# Editing a nanobody against a maleylpyruvate isomerase N-terminal domain-containing protein

The target is a maleylpyruvate isomerase N-terminal domain-containing protein from Micrococcales.

Target sequence: MTEHASQLCRQAQARLMHRVVQLTDKDIRSPSLLPDWTVGHVLTHLARNADAHSRRLSGALHGRDVPKYESGQEQRRNEIQEGSTRSAREIIADLNVSMSHLEEIFTQCTSSRVA

Starting nanobody, numbered sequentially along the chain: QVQLVESGGGLVQAGGSLRLSCAVSGRSLSLYTMGWFRQAPGKEREFVATIRWSDGSTLYADSVKGRFTISRDTAKNMVFLQMNSLKIEDTALYYCAVINSGQTGNKPSEGYYYYWGQGTQVTVSS

Co-folded model of the target and the binder:
């Protein structure tokens, strides 16, 4: 993981948060471009993707074999569905926490890898 | 950053009770779910219980249901594990851990958790 890639990820996350912090509960319930998913589903999915990257990256940093979750898709589908029913404030806060944690892991990667 | 400190472990006879505590400091806890894990010698760390900080909802491993109760004190930033009817099989190093509350469902794998304490030893004797 390079410092340049870490900066690009940080910048993309900041642009995303700038766009989403203004969303209301009405916005969160609006249909997305994905069939059967609201904007709330999409944002919840992004948060869970950030968490998955954090787990895999953290495992690699510590030499751990991160176990694959059983059947993966069902658990992820349920998490997204449950998460999508929350308020805009909760979904936005969730996304911010997940992305901030991923940034922390990226910082550990760049600090640990002497280029 | 979140820091976790466990306490309350010790030696207890089978059938007895102990209450573990986890003092939590750092960022706002309203966005986290708190969990207890345990590790017996020679075994992998296993899930015990969780409590969502915001609403108090709980989840338990089957092996401890009805005997253990997880609870929280939001004013003191503390999480507790009341352990009753202790068995020799409950002997382990017990860890407190946190995960983003947005990650719902059963999360038994330690790899999901962001921050960990150093653990407190519970030893159950016959």
């Amino acid at each position: 993981m390079t410092e340049h890639a870490s900066q690009l990820c940080r910048q993309a996350q900041a642009r995303l948060m700038h766009r989403v912090v203004q969303l209301t509960d009405k916005d969160i319930r609006s249909p997305s471009l994905l069939p059967d998913w609201t904007v709330g589903h999409v944002l919840t999915h992004l948060a869970r993707n950030a968490d998955a990257h954090s787990r895999r990256l953290s495992g690699a940093l510590h030499g751990r074999d991160v176990p694959k979750y059983e059947s993966g898709q069902e658990q992820r589908r349920n998490e997204i569905q449950e998460g999508s029913t929350r308020s805009a404030r909760e979904i936005i806060a969730d996304l911010n926490v997940s992305m901030s944690h991923l940034e922390e892991i990226f910082t550990q990667c760049t600090s640990s890898r002497v280029a | 950053q979140v820091q976790l400190v466990e306490s309350g472990g010790g030696l207890v006879q089978a059938g007895g009770s102990l209450r573990l505590s986890c003092a939590v400091s750092g960022r706002s806890l309203s966005l986290y779910t708190m969990g207890w894990f345990r590790q017996a010698p020679g075994k992998e760390r296993e899930f015990v219980a969780t409590i969502r900080w915001s609403d108090g909802s709980t989840l338990y491993a089957d092996s401890v249901k009805g005997r253990f109760t997880i609870s929280r004190d939001t004013a003191k930033n503390m999480v507790f594990l009341q352990m009753n009817s202790l068995k020799i099989e409950d002997t382990a190093l017990y860890y407190c851990a946190v995960i983003n509350s947005g990650q719902t469902g059963n999360k038994p794998s330690e790899g999901y958790y962001y921050y960990w304490g150093q653990g407190t030893q519970v030893t159950v004797s016959s």

Every structure here, and every gain, loss or lack of change in binding, is a computed estimate rather than a measurement.

## Trial 1: Position 102

The starting nanobody is the first template, the design on which edits are made. It receives arginine in place of Gly102, a CDR3 residue whose backbone hydrogen-bonds to the target's Arg48.

The variant is predicted to bind worse and is set aside. It has no reliable pose, so its contacts are unknown, but a long, positive side chain next to the target's arginine could bring both crowding and repulsion.

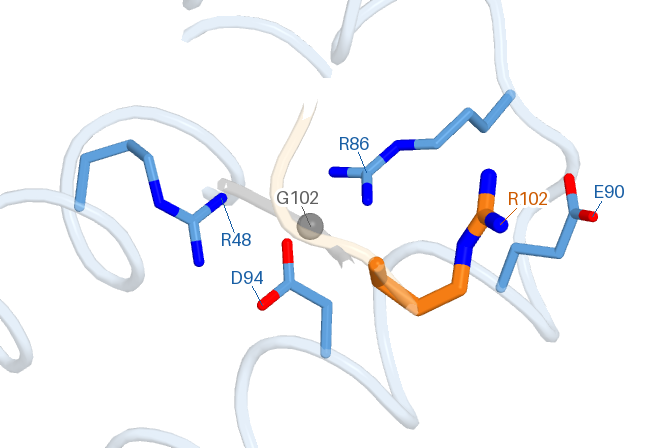
Arginine in place of Gly102 near the target's Arg48 and Asp94, with the old residue gray, the new one orange and target residues blue. Only one of the repeated predictions is pictured each time, with dashes for its possible hydrogen bonds; a bond that most other predictions lack is treated as absent in the text.

## Trial 2: Positions 31 and 100

This trial puts glutamine in place of Leu31 in CDR1 and glutamine in place of Asn100 in CDR3. Both old residues pack against the target's helical Val97, and Asn100 also hydrogen-bonds to Ser98 and to the side chain and backbone of Asp94.

Predicted binding is far worse, and the template stays. The model cannot place this variant with confidence. Glutamine may be too polar at 31 or too long to reproduce the asparagine's bonds at 100.

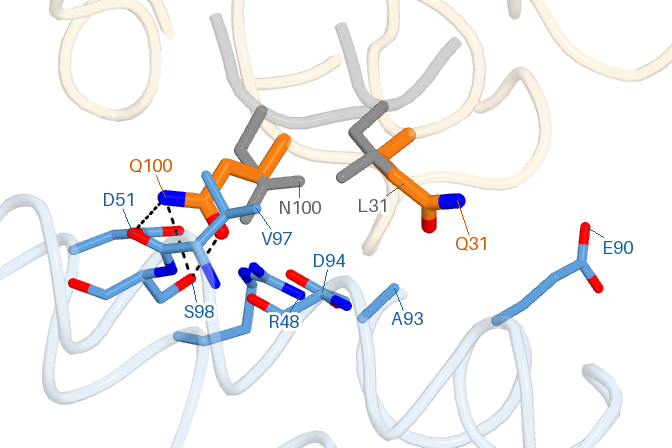
Glutamines in place of Leu31 and Asn100, near the target's Asp94, Val97 and Ser98.

## Trial 3: Positions 100 and 107

Two CDR3 edits come together: valine in place of Asn100, the partner of the target's Asp94 and Ser98, and tyrosine in place of Lys107, which forms a salt bridge with the target's Glu79.

The pair is predicted to bind worse and is dropped. No dependable pose emerges. Valine's side chain cannot hydrogen-bond and tyrosine lacks lysine's charge, so either edit could be responsible.

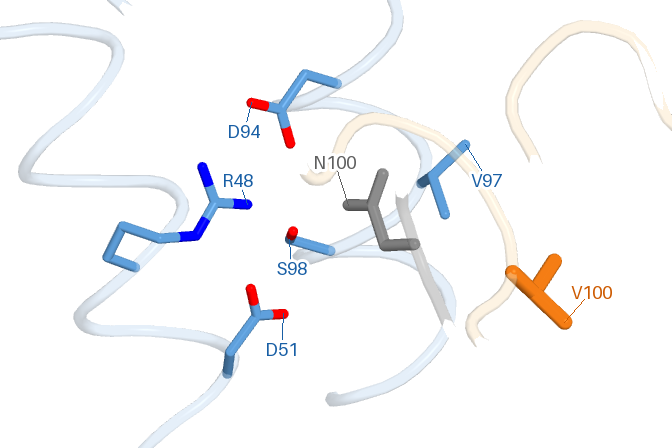
Valine in place of Asn100, laid onto the template's pose near the target's Asp94, Val97 and Ser98.

## Trial 4: Positions 33 and 100

The edits are aspartate in place of Thr33, a CDR1 residue with no steady target contact, and histidine in place of Asn100, which sits against the target's Asp94, Val97 and Ser98.

This design is predicted to bind worse, so neither edit is kept. Its placement is uncertain. Histidine can hydrogen-bond, but its ring may not fit where a small amide does, and the new charge at 33 could also matter.

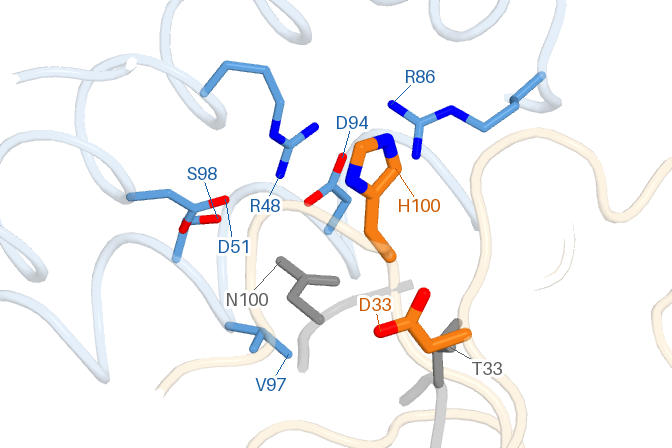
Histidine in place of Asn100 and aspartate in place of Thr33, with the target's Arg48, Asp94 and Val97.

## Trial 5: Positions 100 and 104

Here the nanobody has lysine in place of Asn100, beside the target's Asp94, and asparagine in place of Thr104, a CDR3 residue that only grazes the target's Glu79 and Glu82.

The template holds, since the variant is predicted to bind worse. There is no trustworthy pose to inspect. Lysine might seem a good partner for Asp94, yet it may overshoot the short reach of asparagine; the effect of the second edit cannot be separated out.

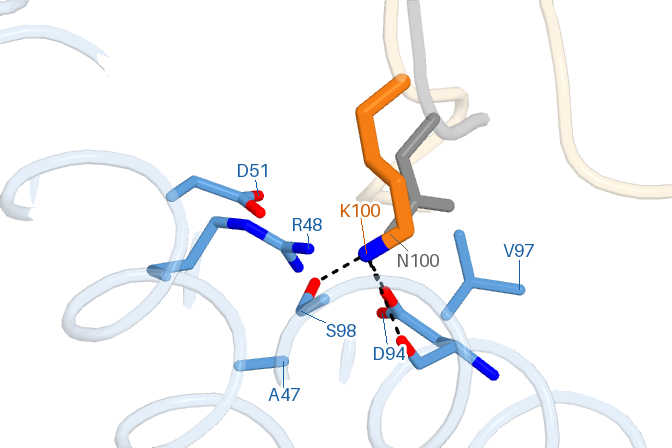
Lysine in place of Asn100, near the target's Asp51, Asp94 and Ser98.

## Trial 6: Position 114

The single edit is histidine in place of Tyr114 in CDR3. The tyrosine links two helical target residues, hydrogen-bonding to Asp51 and packing on His101.

With histidine, the nanobody is predicted to bind worse, and the edit is discarded. The pose is unresolved, but the smaller ring probably fills this space less well than tyrosine does.

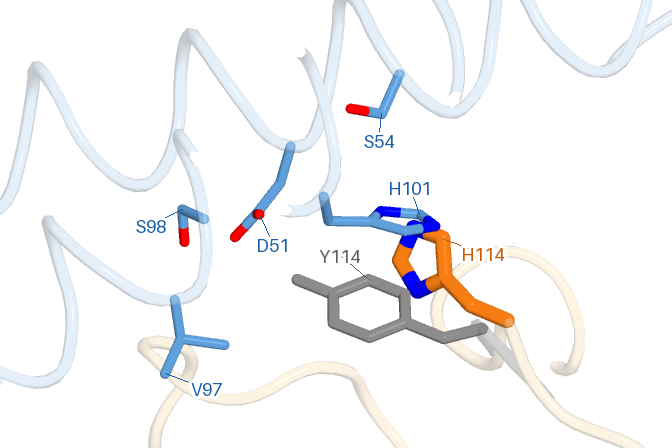
Histidine in place of Tyr114, laid onto the template's pose near the target's Asp51 and His101.

## Trial 7: Positions 32 and 102

This trial combines proline in place of Tyr32, a CDR1 residue lightly touching the target's Val97, with arginine in place of Gly102, whose backbone bonds to the target's Arg48.

The combination is predicted to bind far worse and goes no further. It yields no reliable pose. Arginine alone was already unfavorable, and proline may add to the cost by removing an aromatic ring and constraining CDR1.

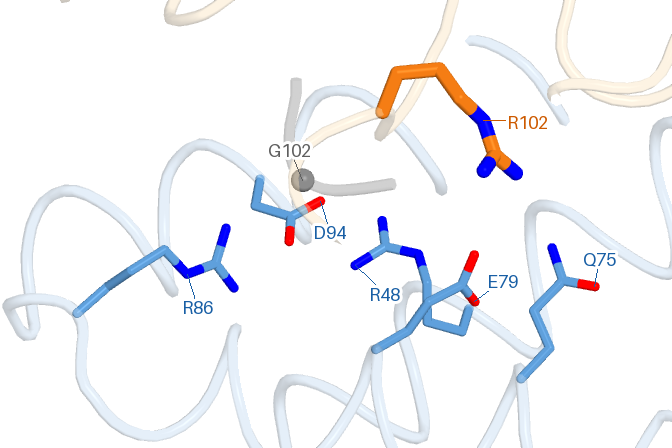
Arginine in place of Gly102, laid onto the template's pose near the target's Arg48, Glu79 and Asp94.

## Trial 8: Position 112

CDR3 receives tryptophan in place of Tyr112, which packs against Arg55 on a target helix.

The variant is predicted to bind about as well as the template, which is retained. Tryptophan packs on Arg55 too. Aromatic faces suit arginine's flat, charged end, and either ring seems to serve here.

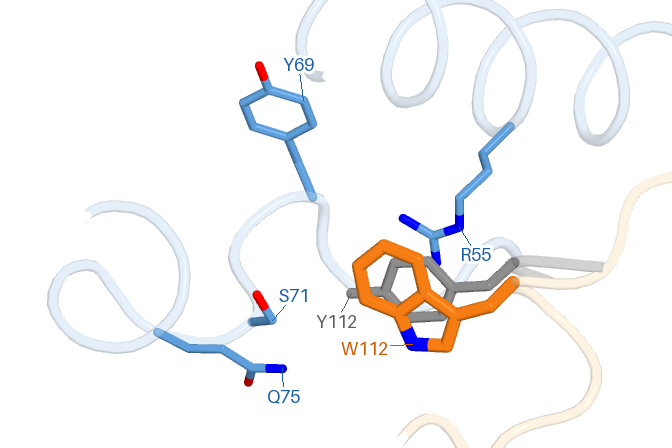
Tryptophan in place of Tyr112, beside the target's Arg55, Tyr69 and Ser71.

## Trial 9: Positions 100 and 109

The edits are threonine in place of Asn100, which bonds to the target's Asp94 and Ser98, and threonine in place of Ser109, a CDR3 residue that brushes the target's Pro67.

Far worse binding is predicted, and both are left behind. No pose is convincing. Threonine is polar, but shorter and branched, so it may miss asparagine's partners. Every replacement of Asn100 so far has come with another edit, which makes the case for asparagine suggestive rather than settled.

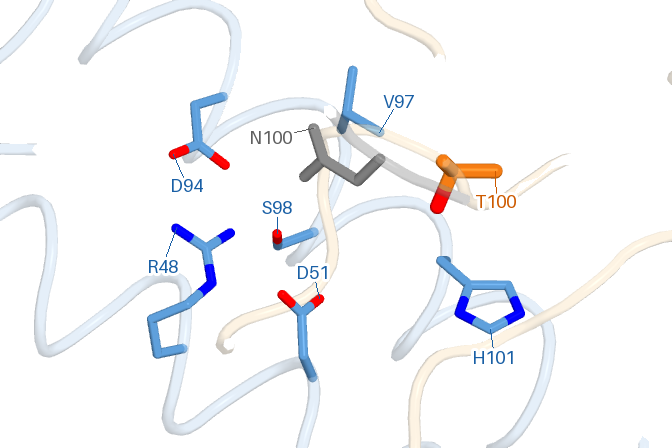
Threonine in place of Asn100, laid onto the template's pose near the target's Asp94, Val97 and Ser98.

## Trial 10: Positions 103 and 114

This variant carries leucine in place of Gln103 and proline in place of Tyr114. Gln103, in CDR3, packs on the target's Arg48 and Asp51 and hydrogen-bonds to Asp51 and Arg55; Tyr114 contacts Asp51 and His101.

It is predicted to bind worse and is not kept. Although its pose is uncertain, neither new side chain can hydrogen-bond, which likely leaves the target's charged patch short of partners.

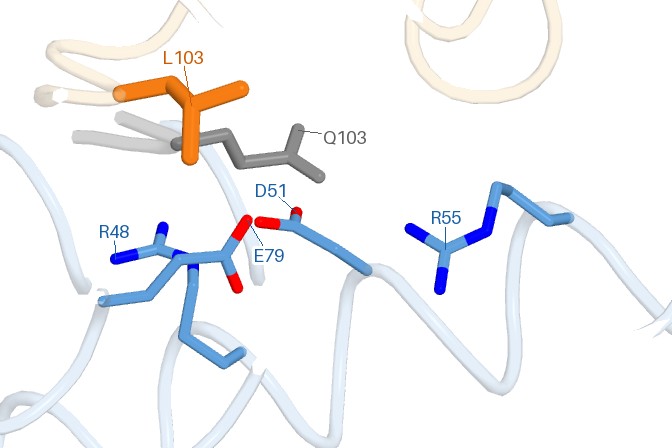
Leucine in place of Gln103, laid onto the template's pose near the target's Arg48, Asp51 and Arg55.

## Trial 11: Positions 28 and 111

The nanobody receives isoleucine in place of Ser28, a CDR1 residue without steady target contact, and glutamate in place of Gly111, a CDR3 residue in faint contact with the target's Arg55.

This design is predicted to bind better and becomes the template. Glu111 packs on Arg55 and forms a salt bridge with the target's Arg64, while Ile28 makes no steady contact. The pose also shifts: the binder's Ser30, Arg52 and Gly102 gain polar contacts with Glu90, Glu82 and Asp94 respectively, and Asn100 lets go of Asp94 and Val97. An acid near two arginines is a plausible source of the gain, though neither edit is tested alone.

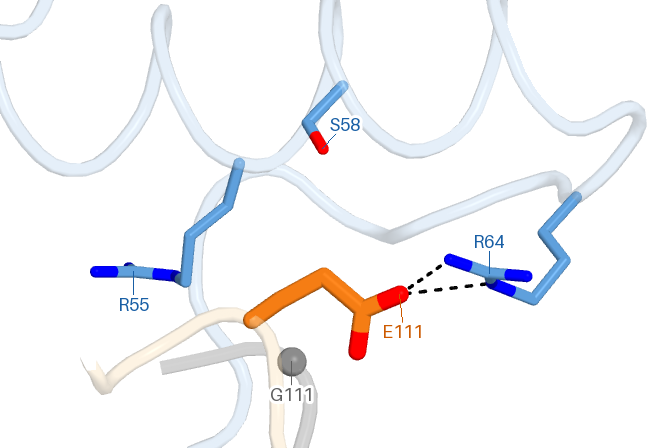
Glutamate in place of Gly111, with the target's Arg55, Ser58 and Arg64.

## Trial 12: Position 101

The edit is arginine in place of Ser101, a CDR3 residue that lightly touches the target's Arg48, Asp51, Asp94, Val97 and Ser98.

Predicted binding is worse, so serine stays. Arg101 nevertheless forms a salt bridge with Asp51, packs on Val97, and hydrogen-bonds to His101 and, through its backbone, Arg48. The binder's Lys107 also pairs with Glu79. However, its Gly102, Gln103 and Thr104 lose contacts with Asp94, Asp51 and Glu79 respectively. The large side chain seems to win its contacts at its neighbors' expense.

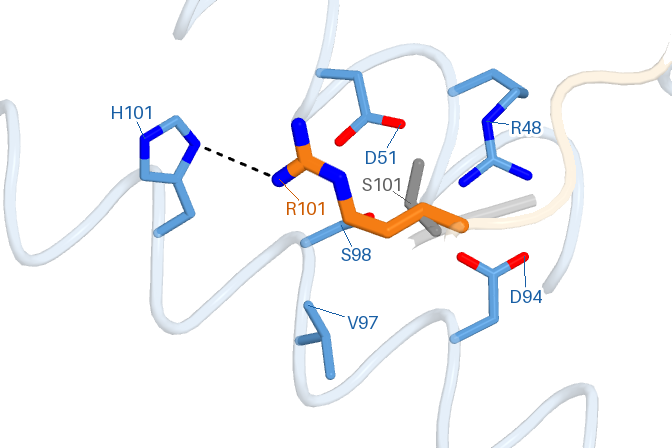
Arginine in place of Ser101, among the target's Arg48, Asp51, Val97 and His101.

## Trial 13: Position 31

CDR1 receives alanine in place of Leu31, which in the current template packs on Arg86 in a target loop.

The variant is predicted to bind far better and takes over as the template. The pose shifts, and Ala31 packs on the target's helical Ala93 and Val97. The binder's Leu29 and Tyr32 also settle on Val97, and Asn100 regains its bond to the Asp94 backbone, while the polar contacts that Ser30, Arg52 and Gly102 gained in trial 11 disappear. A small nonpolar side chain probably lets CDR1 lie closer to the helix.

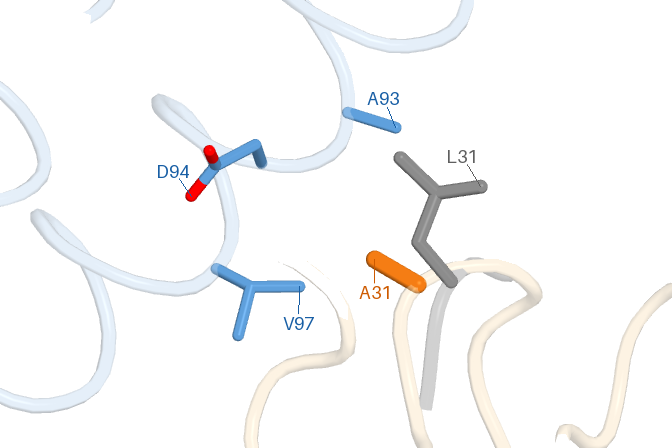
Alanine in place of Leu31 near the target's Ala93, Asp94 and Val97, with the old binder laid onto the new pose.

## Trial 14: Positions 32 and 114

The edits are phenylalanine in place of Tyr32, now packed on the target's Val97, and tryptophan in place of Tyr114, which hydrogen-bonds to the target's Asp51 and packs on Asp51, Val97 and His101.

Together they are predicted to bind far worse, and the template stands. Phe32 has no steady contact, and Trp114 keeps Val97 and His101 but loses Asp51. The binder's Asn100 and Tyr115 also stop packing on Val97 and Glu104 respectively. Both edits remove a hydroxyl, and either could account for the decline.

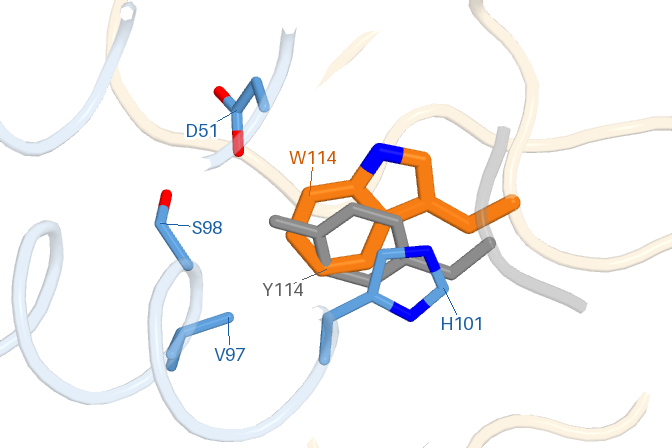
Tryptophan in place of Tyr114, near the target's Asp51, Val97 and His101.

## Trial 15: Positions 57 and 107

This trial puts asparagine in place of Ser57 in CDR2 and arginine in place of Lys107 in CDR3. Neither old residue has a steady target contact in this template.

The result is predicted to bind better, and both edits pass into a new template. Neither new residue contacts the target steadily. Elsewhere, the binder's Ile28 now packs on Ala93, Asn96 and Val97, while Leu29 and Asn100 leave Val97. That packing may help, but the contacts do not explain how the edits bring it about.

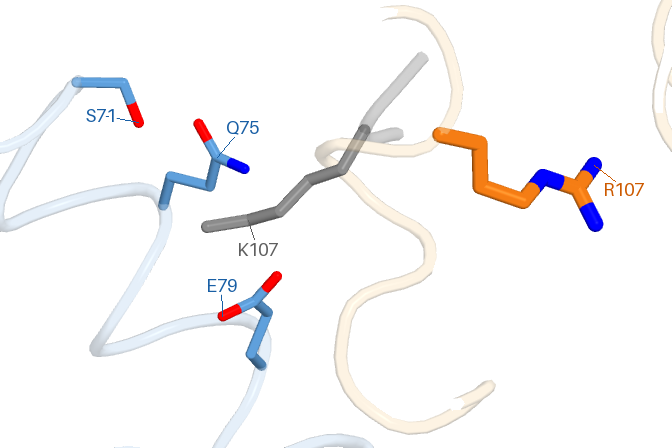
Arginine in place of Lys107, with the target's Ser71, Gln75 and Glu79.

## Trial 16: Positions 112 and 115

CDR3 receives alanine in place of Tyr112, which packs on the target's Arg55, and glutamate in place of Tyr115, which packs on the target's His101 and Glu104 and hydrogen-bonds to the latter.

This variant is predicted to bind far worse and is set aside. It cannot be placed reliably. Alanine offers Arg55 no aromatic face, and glutamate would put a negative charge beside Glu104, so both edits are plausible liabilities.

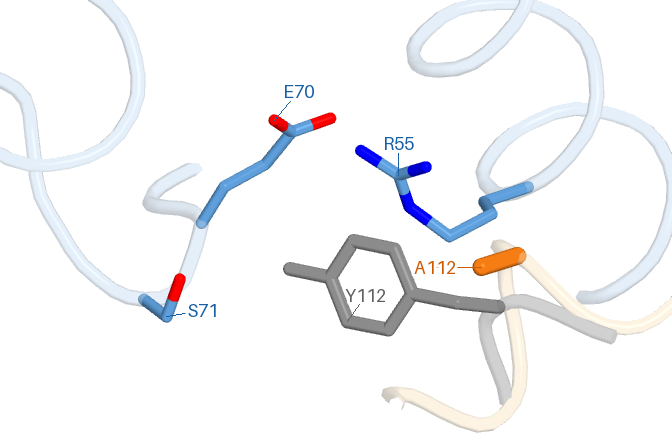
Alanine in place of Tyr112, laid onto the template's pose near the target's Arg55, Glu70 and Ser71.

## Trial 17: Position 32

The only edit is phenylalanine in place of Tyr32, which packs on the target's Val97.

The nanobody is predicted to bind far worse, so tyrosine remains. Phe32 loses steady contact and the pose shifts. The binder's Ile28 leaves Ala93, Asn96 and Val97, while Leu29 moves onto Ala93 and Asp94 and Ser30 bonds to Glu90. The hydroxyl may help position CDR1, although it makes no evident hydrogen bond to the target. This edit might also explain much of the loss in trial 14.

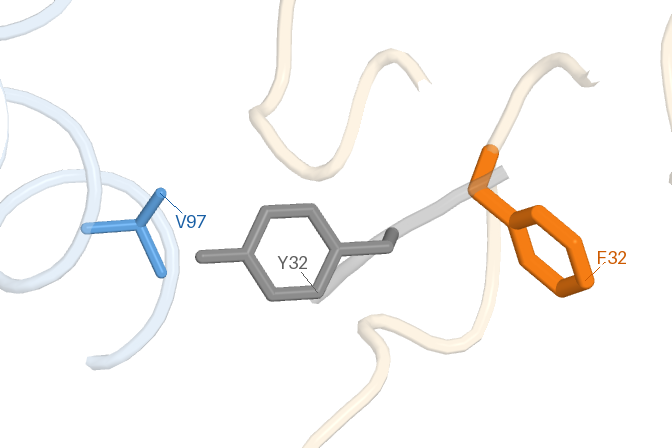
Phenylalanine in place of Tyr32, near the target's Val97.

## Trial 18: Positions 102 and 114

The edits are asparagine in place of Gly102, whose backbone bonds to the target's Arg48, and histidine in place of Tyr114, which bonds to the target's Asp51 and packs on Asp51, Val97, Ser98 and His101.

Binding is predicted to be far worse, and neither edit is kept. Asn102 hydrogen-bonds to Arg48 and the Glu79 backbone and packs on Arg86. His114 keeps the Asp51 bond but packs only on Val97 and His101. The pose shifts, with the binder's Ile28 losing its packing and Leu29 moving onto Glu90, Ala93 and Asp94. A side chain at 102 and a smaller ring at 114 may each disturb the fit.

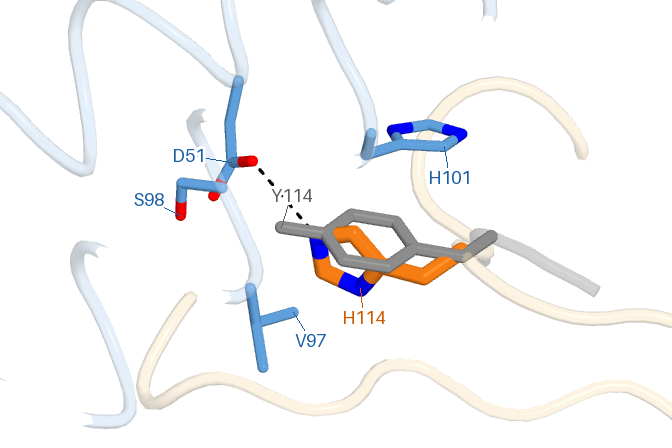
Histidine in place of Tyr114, near the target's Asp51, Val97, Ser98 and His101.

## The best design

The template from trial 15 is the best overall. It carries Ile28, Ala31, Asn57, Arg107 and Glu111, has a confidently modelled interface, and is predicted to bind far better than the starting nanobody.

Final sequence: QVQLVESGGGLVQAGGSLRLSCAVSGRILSAYTMGWFRQAPGKEREFVATIRWSDGNTLYADSVKGRFTISRDTAKNMVFLQMNSLKIEDTALYYCAVINSGQTGNRPSEEYYYYWGQGTQVTVSS

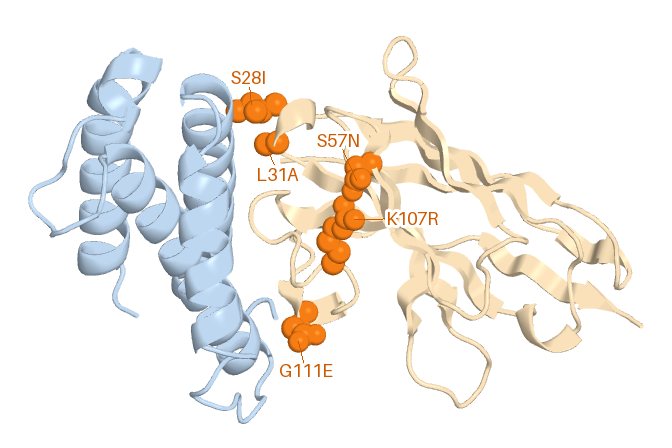
The final complex, with the target pale blue, the binder pale orange and the side chains that differ from the start as orange spheres.

## What this target wants from a binder

The predictions favor close nonpolar packing by CDR1 on the target helix bearing Ala93 and Val97. The binder's Ile28, Ala31 and Tyr32 provide it. Single edits support alanine over leucine at 31 and tyrosine over phenylalanine at 32.

In CDR3, they favor compact, uncharged residues facing the target's Arg48, Asp51, Arg55 and Asp94. Asn100 bonds to Asp94, the Gly102 backbone to Arg48, and Gln103 to Asp51 and Arg55, though the evidence at 100 and 103 comes only from paired edits. Gly105 and Asn106, never edited, extend the hydrogen bonding to the target's Ser71, Gln75 and Glu79.

Aromatic rings complete the modelled interface: tyrosine or tryptophan at 112 against the target's Arg55, tyrosine at 114 spanning Asp51 and His101, and tyrosine at 115 against His101 and Glu104. Glu111, Asn57 and Arg107 arrived in favorable pairs but make no steady contact in the final model, so their individual value is uncertain.

The predictions argue against arginine at 101 or 102, against stripping the interface of its aromatic rings, and against adding contacts at the cost of how the neighboring residues sit.